User: The target is the DNA repair protein Rad52, and a 64-residue minibinder is being modified against it.
Target sequence: MGNKMTQINKKNMEIWEQLSKTNPKYTKPINKGWGTITTIDPMYQIKMMTNQFGPIGKGWSYHVNYHYTDKLIFAEVSIKYCLDAEWREFGPVCSVAPLGKNNGKLDDEAPKKAMTDALTKAFSHIGLCADVFLNEFDGNKYVIDDFDDQNSVKKTTGSTLNNNVANIKRRQNG
Starting binder: LEEFLINMGVTVGSMIEVLMDQVYDNRDKSDGEVQQILEELIPEMLAYLLLQIRKEIPKEAAAN

Predicted structure:
Amino acid sequence: MGNKMTQINKKNMEIWEQLSKTNPKYTKPINKGWGTITTIDPMYQIKMMTNQFGPIGKGWSYHVNYHYTDKLIFAEVSIKYCLDAEWREFGPVCSVAPLGKNNGKLDDEAPKKAMTDALTKAFSHIGLCADVFLNEFDGNKYVIDDFDDQNSVKKTTGSTLNNNVANIKRRQNG
Amino acid sequence: LEEFLINMGVTVGSMIEVLMDQVYDNRDKSDGEVQQILEELIPEMLAYLLLQIRKEIPKEAAAN
Repeated sequence: MGNKMTQINKKNMEIWEQLSKTNPKYTKPINKGWGTITTIDPMYQIKMMTNQFGPIGKGWSYHVNYHYTDKLIFAEVSIKYCLDAEWREFGPVCSVAPLGKNNGKLDDEAPKKAMTDALTKAFSHIGLCADVFLNEFDGNKYVIDDFDDQNSVKKTTGSTLNNNVANIKRRQNG
Repeated sequence: LEEFLINMGVTVGSMIEVLMDQVYDNRDKSDGEVQQILEELIPEMLAYLLLQIRKEIPKEAAAN
């Protein structure tokens, strides 16, 4: 049994590799004034978790705690999943959204915005749609040559704007 | 400790995105006006960060 370390490494990455490629059909780019963010359909993410671990509530689950301030809502997401007959948990992972809009009115979607963003980021920690977070995601823009669509090359086009942090380009909202 | 630091990075990143949205959405205002807008949010963000950090580094209990 000379390949035990290789077998352990394959086992450790199995879930990640099964979850990390994002189907572009379930993504949308959102143009923010400071950059473009790839969003991922929440139901697609739930379907992928269900396929991997079984039905929500039985093979995996998530829990959300909300923390409100005068102007902000924080959503704290923890994920539980069953692996090798043992329950595992990680989190909380937190995202924040403003409670108000620029017009001074309340944003009734703020809890959903914070929760879906935190949930998406929590999912990415076990590999779900990780290609979007690792800047390995190609998007829907390469339909001219399907044979080369998997070979996206990182270029510096976004960095010519001289925005300060490269991690913004890897940002993903659910 | 390592998970906490990773999760706090996500939290801070999300906070920065909120601030960047405010700057862009108010790009027609002076820097002073924009700063006042950000100053209304930052104390609430700091209070939240303190709450999270206290889970890892609790206060010493007062005597009672």
All the structures and binding effects discussed here come from computation, not from experiment. The first mutant is E44R, on the binder's helix 2. What does it do?

Expert: It is predicted to diminish binding. In the starting design, the binder's Glu44 hydrogen-bonds to the target's Thr69 and to the backbone of Lys71, and packs against Thr69, Asp70 and Lys71, despite sitting near the like charge of Asp70. Arg44 gains a salt bridge with Asp70 and touches Leu72, but both hydrogen bonds go. A likely reason is that a positive side chain suits the neighborhood of Lys71 less well than a negative one. The start remains the current lead.

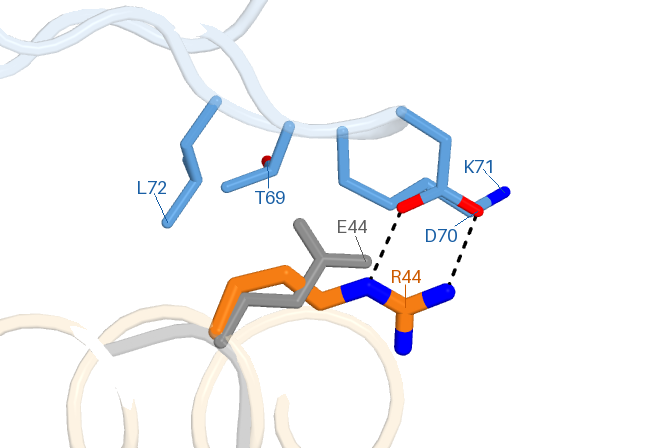
E44R in close-up, with the old side chain in gray, the new one in orange and target residues Thr69, Asp70, Lys71 and Leu72 in blue. Dashes in these pictures mark polar contacts in a single prediction; the text goes by what most predictions agree on, which may be fewer bonds.

User: Next is N7F, on helix 1 of the starting design. How does the larger aromatic side chain fare?

Expert: This replacement is computed to be favorable, so N7F is carried forward as the current lead. Asn7 used its side chain to hydrogen-bond to the backbone of the target's Pro92. Phe7 gives that up and instead packs on Pro92 and Cys94. Two neighboring contacts also disappear: Glu3's hydrogen bond to the backbone of Gly91 and Val10's packing on Lys121. The gain probably reflects a large nonpolar ring suiting this patch better than a small polar side chain, enough to outweigh those losses.

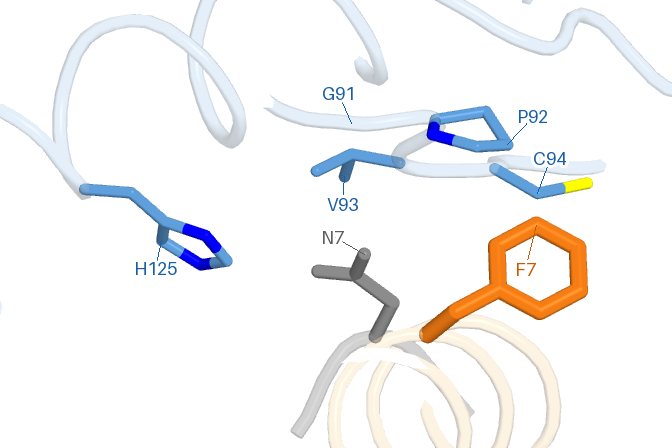
N7F in close-up, with target residues Gly91, Pro92, Val93, Cys94 and His125.

User: With Phe7 in place, what about G13N, also on helix 1?

Expert: No real change in binding is predicted. Gly13 has no lasting contact with the target, and neither does Asn13, so there is little at the interface for the replacement to alter. Gly13 stays.

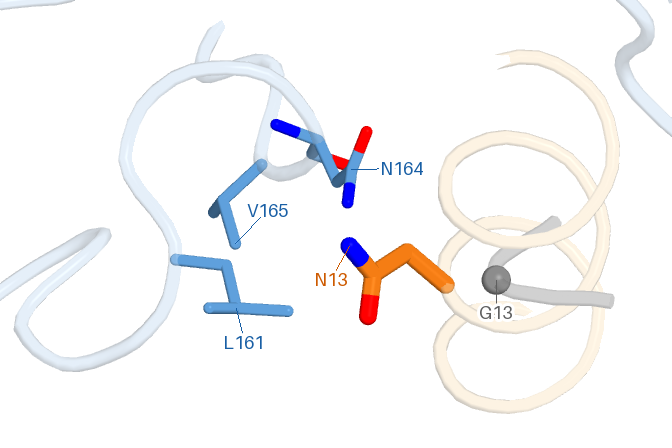
G13N in close-up, with target residues Leu161, Asn164 and Val165.

User: Now three replacements go in together: L1M + V10D + V34A. Position 1 is in the loop at the start of the chain, 10 is on helix 1 and 34 is on helix 2. What happens?

Expert: As a set, they are predicted to boost binding, and all three join N7F in the current lead. Only position 10 meets the target. Val10 lightly brushed Val93, Cys94, Lys121 and His125; Asp10 hydrogen-bonds to His125, and its own backbone hydrogen-bonds to Lys121. An acidic side chain plausibly fits beside a lysine and a histidine. Still, the three were never separated, so the credit can't be given to Asp10 alone.

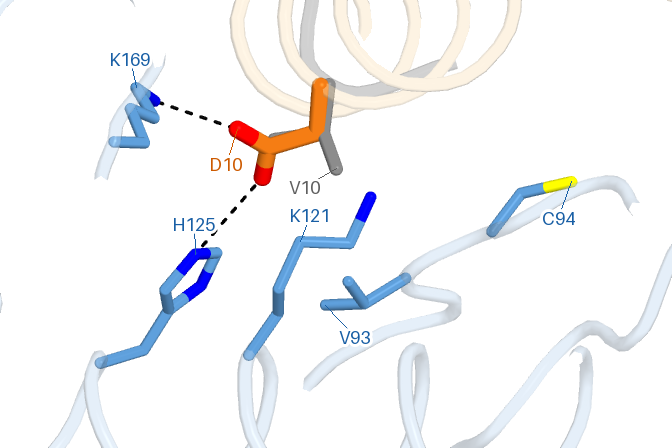
V10D in close-up, with target residues Val93, Cys94, Lys121, His125 and Lys169.

User: The surroundings have changed, so does G13N behave differently on this new lead?

Expert: It is again computed to be neutral. Position 13 makes no lasting contact with the target as either glycine or asparagine, just as before. The current lead is unchanged.

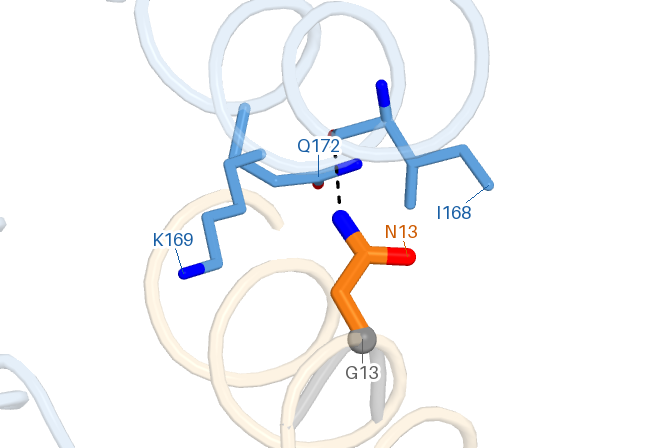
G13N on the newer lead in close-up, with target residues Ile168, Lys169 and Gln172.

User: Moving to helix 2, what does L51M do?

Expert: Binding is predicted to stay about level. Leu51 only grazes the target's His67, whereas Met51 packs against it properly, and nearby Gln52 picks up a hydrogen bond to Glu76. These extra contacts bring no predicted gain, and the contacts alone don't say why. Leu51 is kept.

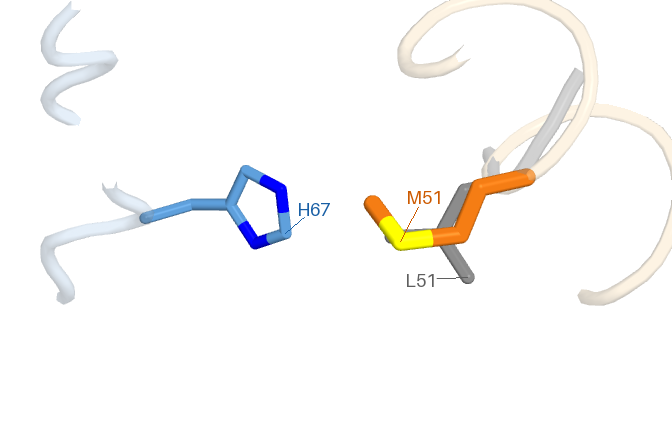
L51M in close-up, with target residue His67.

User: Suppose G13N + L51M + A62E are combined, the last of them in the loop near the binder's end?

Expert: The combination is computed to be neutral too. Asn13 now skims Lys169, Met51 again packs on His67, and Gln52 again bonds to Glu76. Residue 62 doesn't meet the target as alanine or as glutamate. The new contacts are mostly those of L51M alone, which also made no clear difference. None of the three is carried forward.

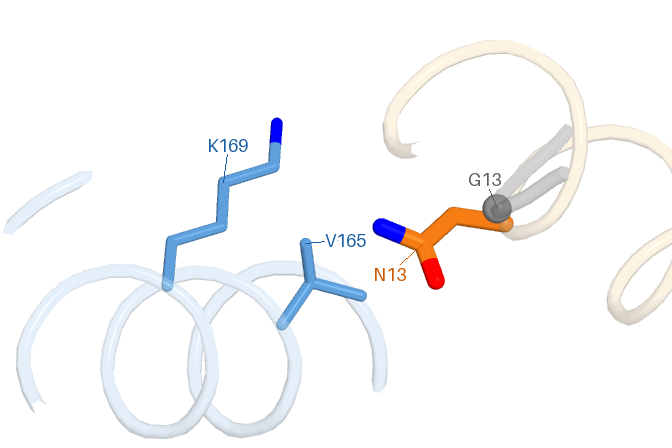
G13N from the triple mutant in close-up, with target residues Val165 and Lys169.

User: What about D25E, toward the end of helix 1?

Expert: It leaves predicted binding essentially unchanged. Asp25 has only a slight contact with the target's Asn102, while the longer Glu25 forms a hydrogen bond to it. The charge is the same and the reach greater, yet the added bond doesn't show up as a benefit. Asp25 stays in the current lead.

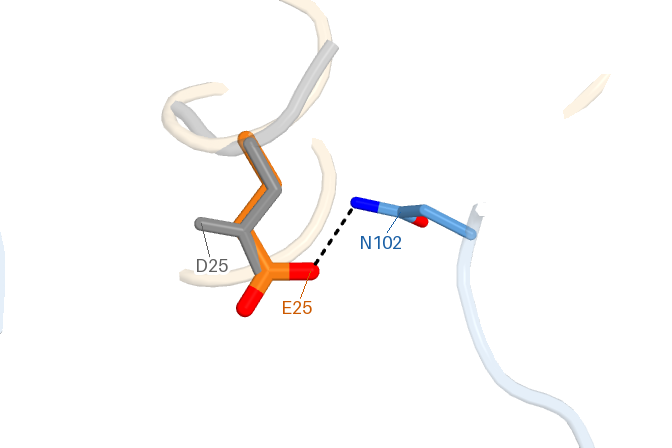
D25E in close-up, with target residue Asn102.

User: And I6H, near the start of helix 1?

Expert: No clear effect is predicted. Ile6 touches His125 only lightly, and His6 loses even that. Since so little contact was there to begin with, its loss probably costs little. The current lead keeps Ile6.

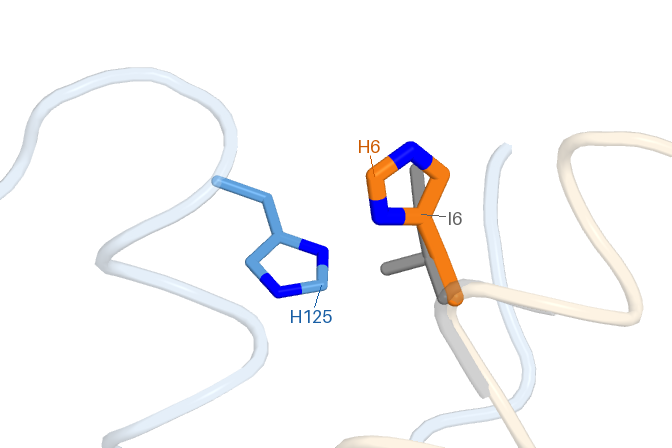
I6H in close-up, with target residue His125.

User: Y24F on helix 1 removes just a hydroxyl group. Does it matter?

Expert: Apparently not: the replacement is computed to be neutral. Tyr24 packs on Gly33 in a target loop; Phe24 keeps that contact and adds Trp34. The ring is present in both, which suggests that the hydroxyl contributes little here. Tyr24 is retained.

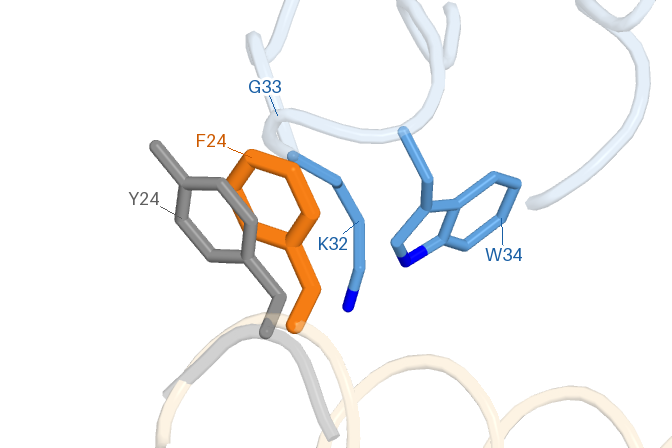
Y24F in close-up, with target residues Lys32, Gly33 and Trp34.

User: The next mutant is S14Q + D21I + E44I, two replacements on helix 1 and one on helix 2. What is the result?

Expert: It is computed to be strongly unfavorable, and the model no longer places the binder with confidence, so no new contacts can be trusted. In the current lead, Ser14 packs on Ser95 and hydrogen-bonds to the backbone of Val96. Asp21 forms a salt bridge with Lys32 and a hydrogen bond to Trp34. Glu44 hydrogen-bonds to Thr69 and to the backbone of Asp70 and Lys71. Isoleucine can supply neither charge nor side-chain hydrogen bonds, which may explain part of the damage, but the three changes can't be told apart. The current lead stands.

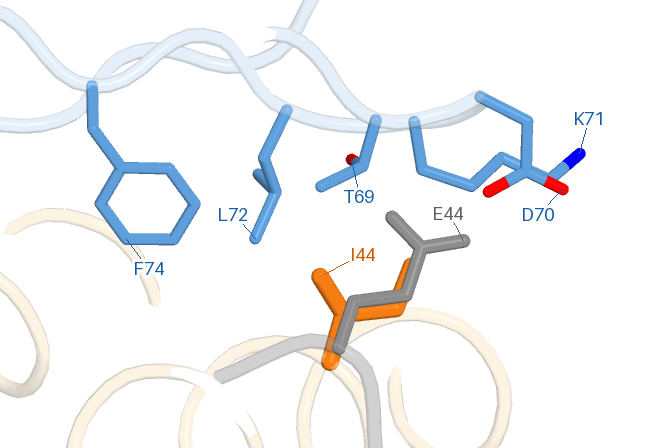
E44I from the triple mutant in close-up, with target residues Thr69, Asp70, Lys71, Leu72 and Phe74.

User: Then E17Y + D25Q + N26T, all on helix 1?

Expert: Together they are predicted to make no clear difference. Glu17 gives up its salt bridge with Arg171, and Tyr17 packs on Trp34 instead. Gln25 packs on Asn102, which Asp25 barely reached, while Thr26 loses Asn26's hydrogen bond to that same residue. Gains and losses may offset one another, though the combined result can't show what each does. All three original residues remain.

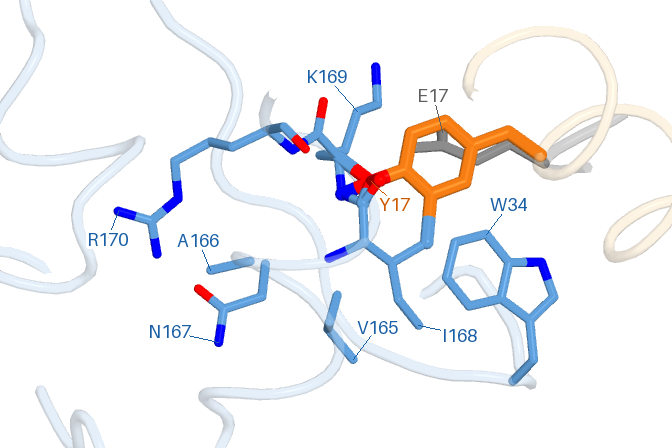
E17Y from the triple mutant in close-up, with target residues Trp34, Val165, Ala166, Asn167, Ile168, Lys169 and Arg170.

User: What if position 7 goes back to its starting residue, F7N, with the rest of the current lead kept?

Expert: That reversal is predicted to diminish binding. Phe7's packing on Pro92 and Cys94 is replaced by Asn7's hydrogen bond to the backbone of Pro92 and packing on Val93. Elsewhere the changes are mixed. Glu3 regains its bond to the backbone of Gly91, Asp10 packs on Lys121, and Ser14 bonds to Ser95. Against that, Ser14 loses the backbone of Val96, Met15 its packing on Val96, and Glu44 the backbone of Asp70. The nonpolar ring again seems the better match for this patch, now with Asp10 nearby. Phe7 stays.

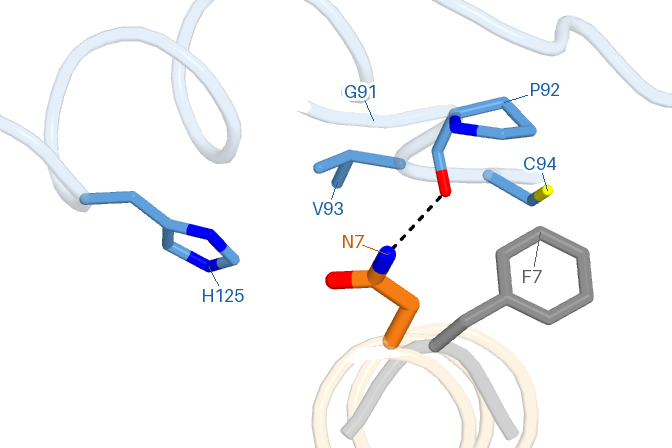
F7N in close-up, with target residues Gly91, Pro92, Val93, Cys94 and His125.

User: Q52K on helix 2 puts a positive charge near the target's Glu76. Does that help?

Expert: Predicted binding holds about steady. Gln52 barely meets Glu76, and Lys52 forms a salt bridge with it, as opposite charges would suggest. Even so, no benefit is computed; perhaps this contact counts for little at the edge of what residue 52 can reach. The current lead keeps Gln52.

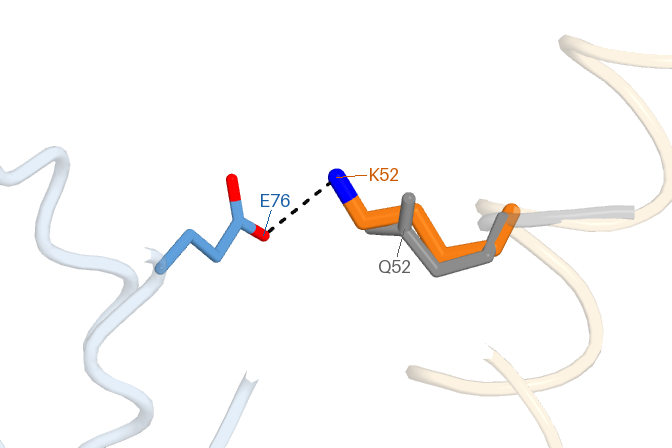
Q52K in close-up, with target residue Glu76.

User: And Y48M, also on helix 2?

Expert: It is predicted to diminish binding by a large margin. Tyr48 packs on His67, Phe74 and Cys94 and hydrogen-bonds to Glu76. Met48 keeps His67 and Phe74 but loses the other two contacts. Gln52 does pick up a hydrogen bond to Glu76, which evidently doesn't make up for the loss. Methionine has neither an aromatic ring nor a hydroxyl, and the lack of one or both is the likely problem. Tyr48 remains.

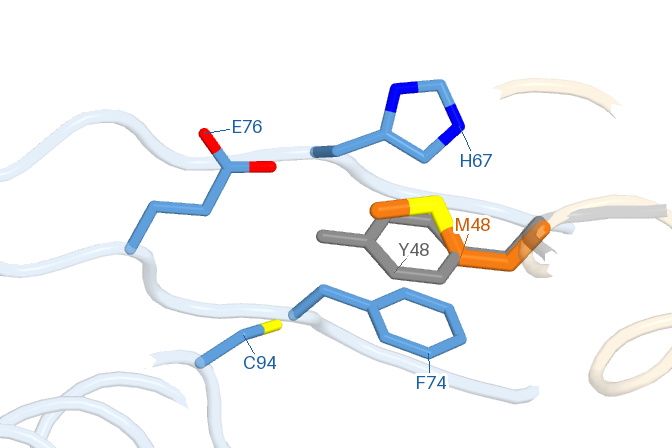
Y48M in close-up, with target residues His67, Phe74, Glu76 and Cys94.

User: How about E40D, a shorter acid on helix 2?

Expert: It is computed to be neutral. Glu40 packs on Lys71 and forms a salt bridge with it; Asp40 keeps the packing but not the salt bridge. That charge pair therefore seems to add little to predicted binding. Glu40 is kept.

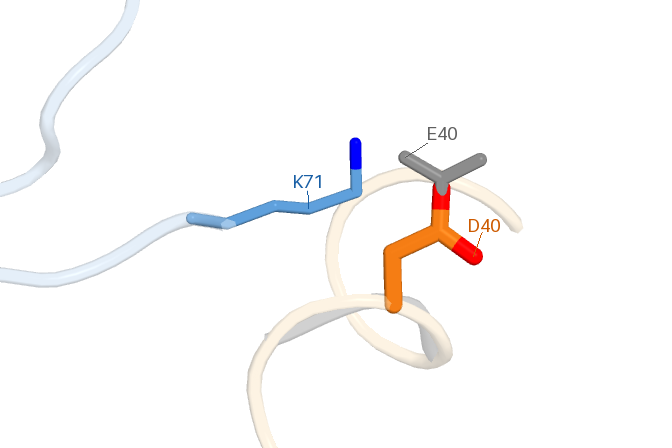
E40D in close-up, with target residue Lys71.

User: Which design is best overall, and how does it compare with the start?

Expert: The best is the current lead, carrying L1M + N7F + V10D + V34A. It is predicted to bind far better than the start, and its modelled interface is a confident one.
Final binder: MEEFLIFMGDTVGSMIEVLMDQVYDNRDKSDGEAQQILEELIPEMLAYLLLQIRKEIPKEAAAN

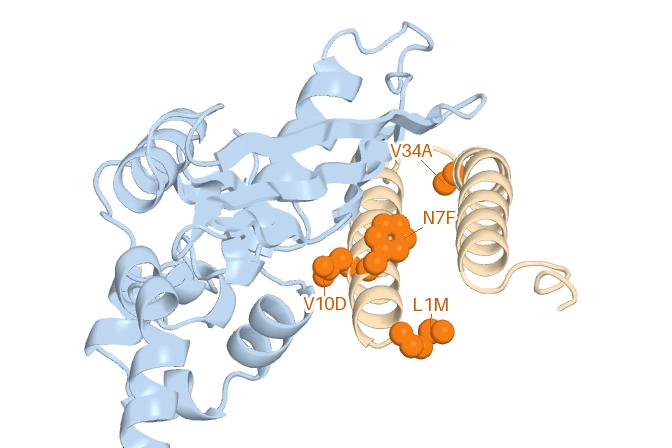
The whole final complex, with the target in pale blue, the binder in pale orange and the side chains that differ from the start as orange spheres.

User: So what does this target want from a binder?

Expert: The predictions favor two helices that combine nonpolar packing with a few well-placed polar groups. On helix 1, position 7 wants a large nonpolar ring against Pro92 and Cys94: phenylalanine beat asparagine in both directions. Position 10 may suit an acid near Lys121 and His125, though Asp10 was only tried alongside two other changes.

On helix 2, position 48 calls for tyrosine, which reaches His67, Phe74, Cys94 and Glu76; methionine is a poor substitute. Position 44 favors glutamate beside Thr69 and Lys71, and arginine there is best avoided. Swapping Ser14, Asp21 and Glu44 together for glutamine and two isoleucines is also to be avoided, although which change does the harm is unknown.

Thr11, Met15, Val18, Met20, Leu41 and Met45 supply much of the remaining packing, on target residues such as Trp34, Leu72, Phe74, Val96 and Pro98. They were never varied, so keeping them is a cautious choice rather than a tested one.

Positions 6, 13, 24, 25, 40, 51 and 52 tolerated the single replacements tried. Several of those added a contact without any predicted gain, so an extra hydrogen bond or salt bridge is not by itself a reason to expect tighter binding.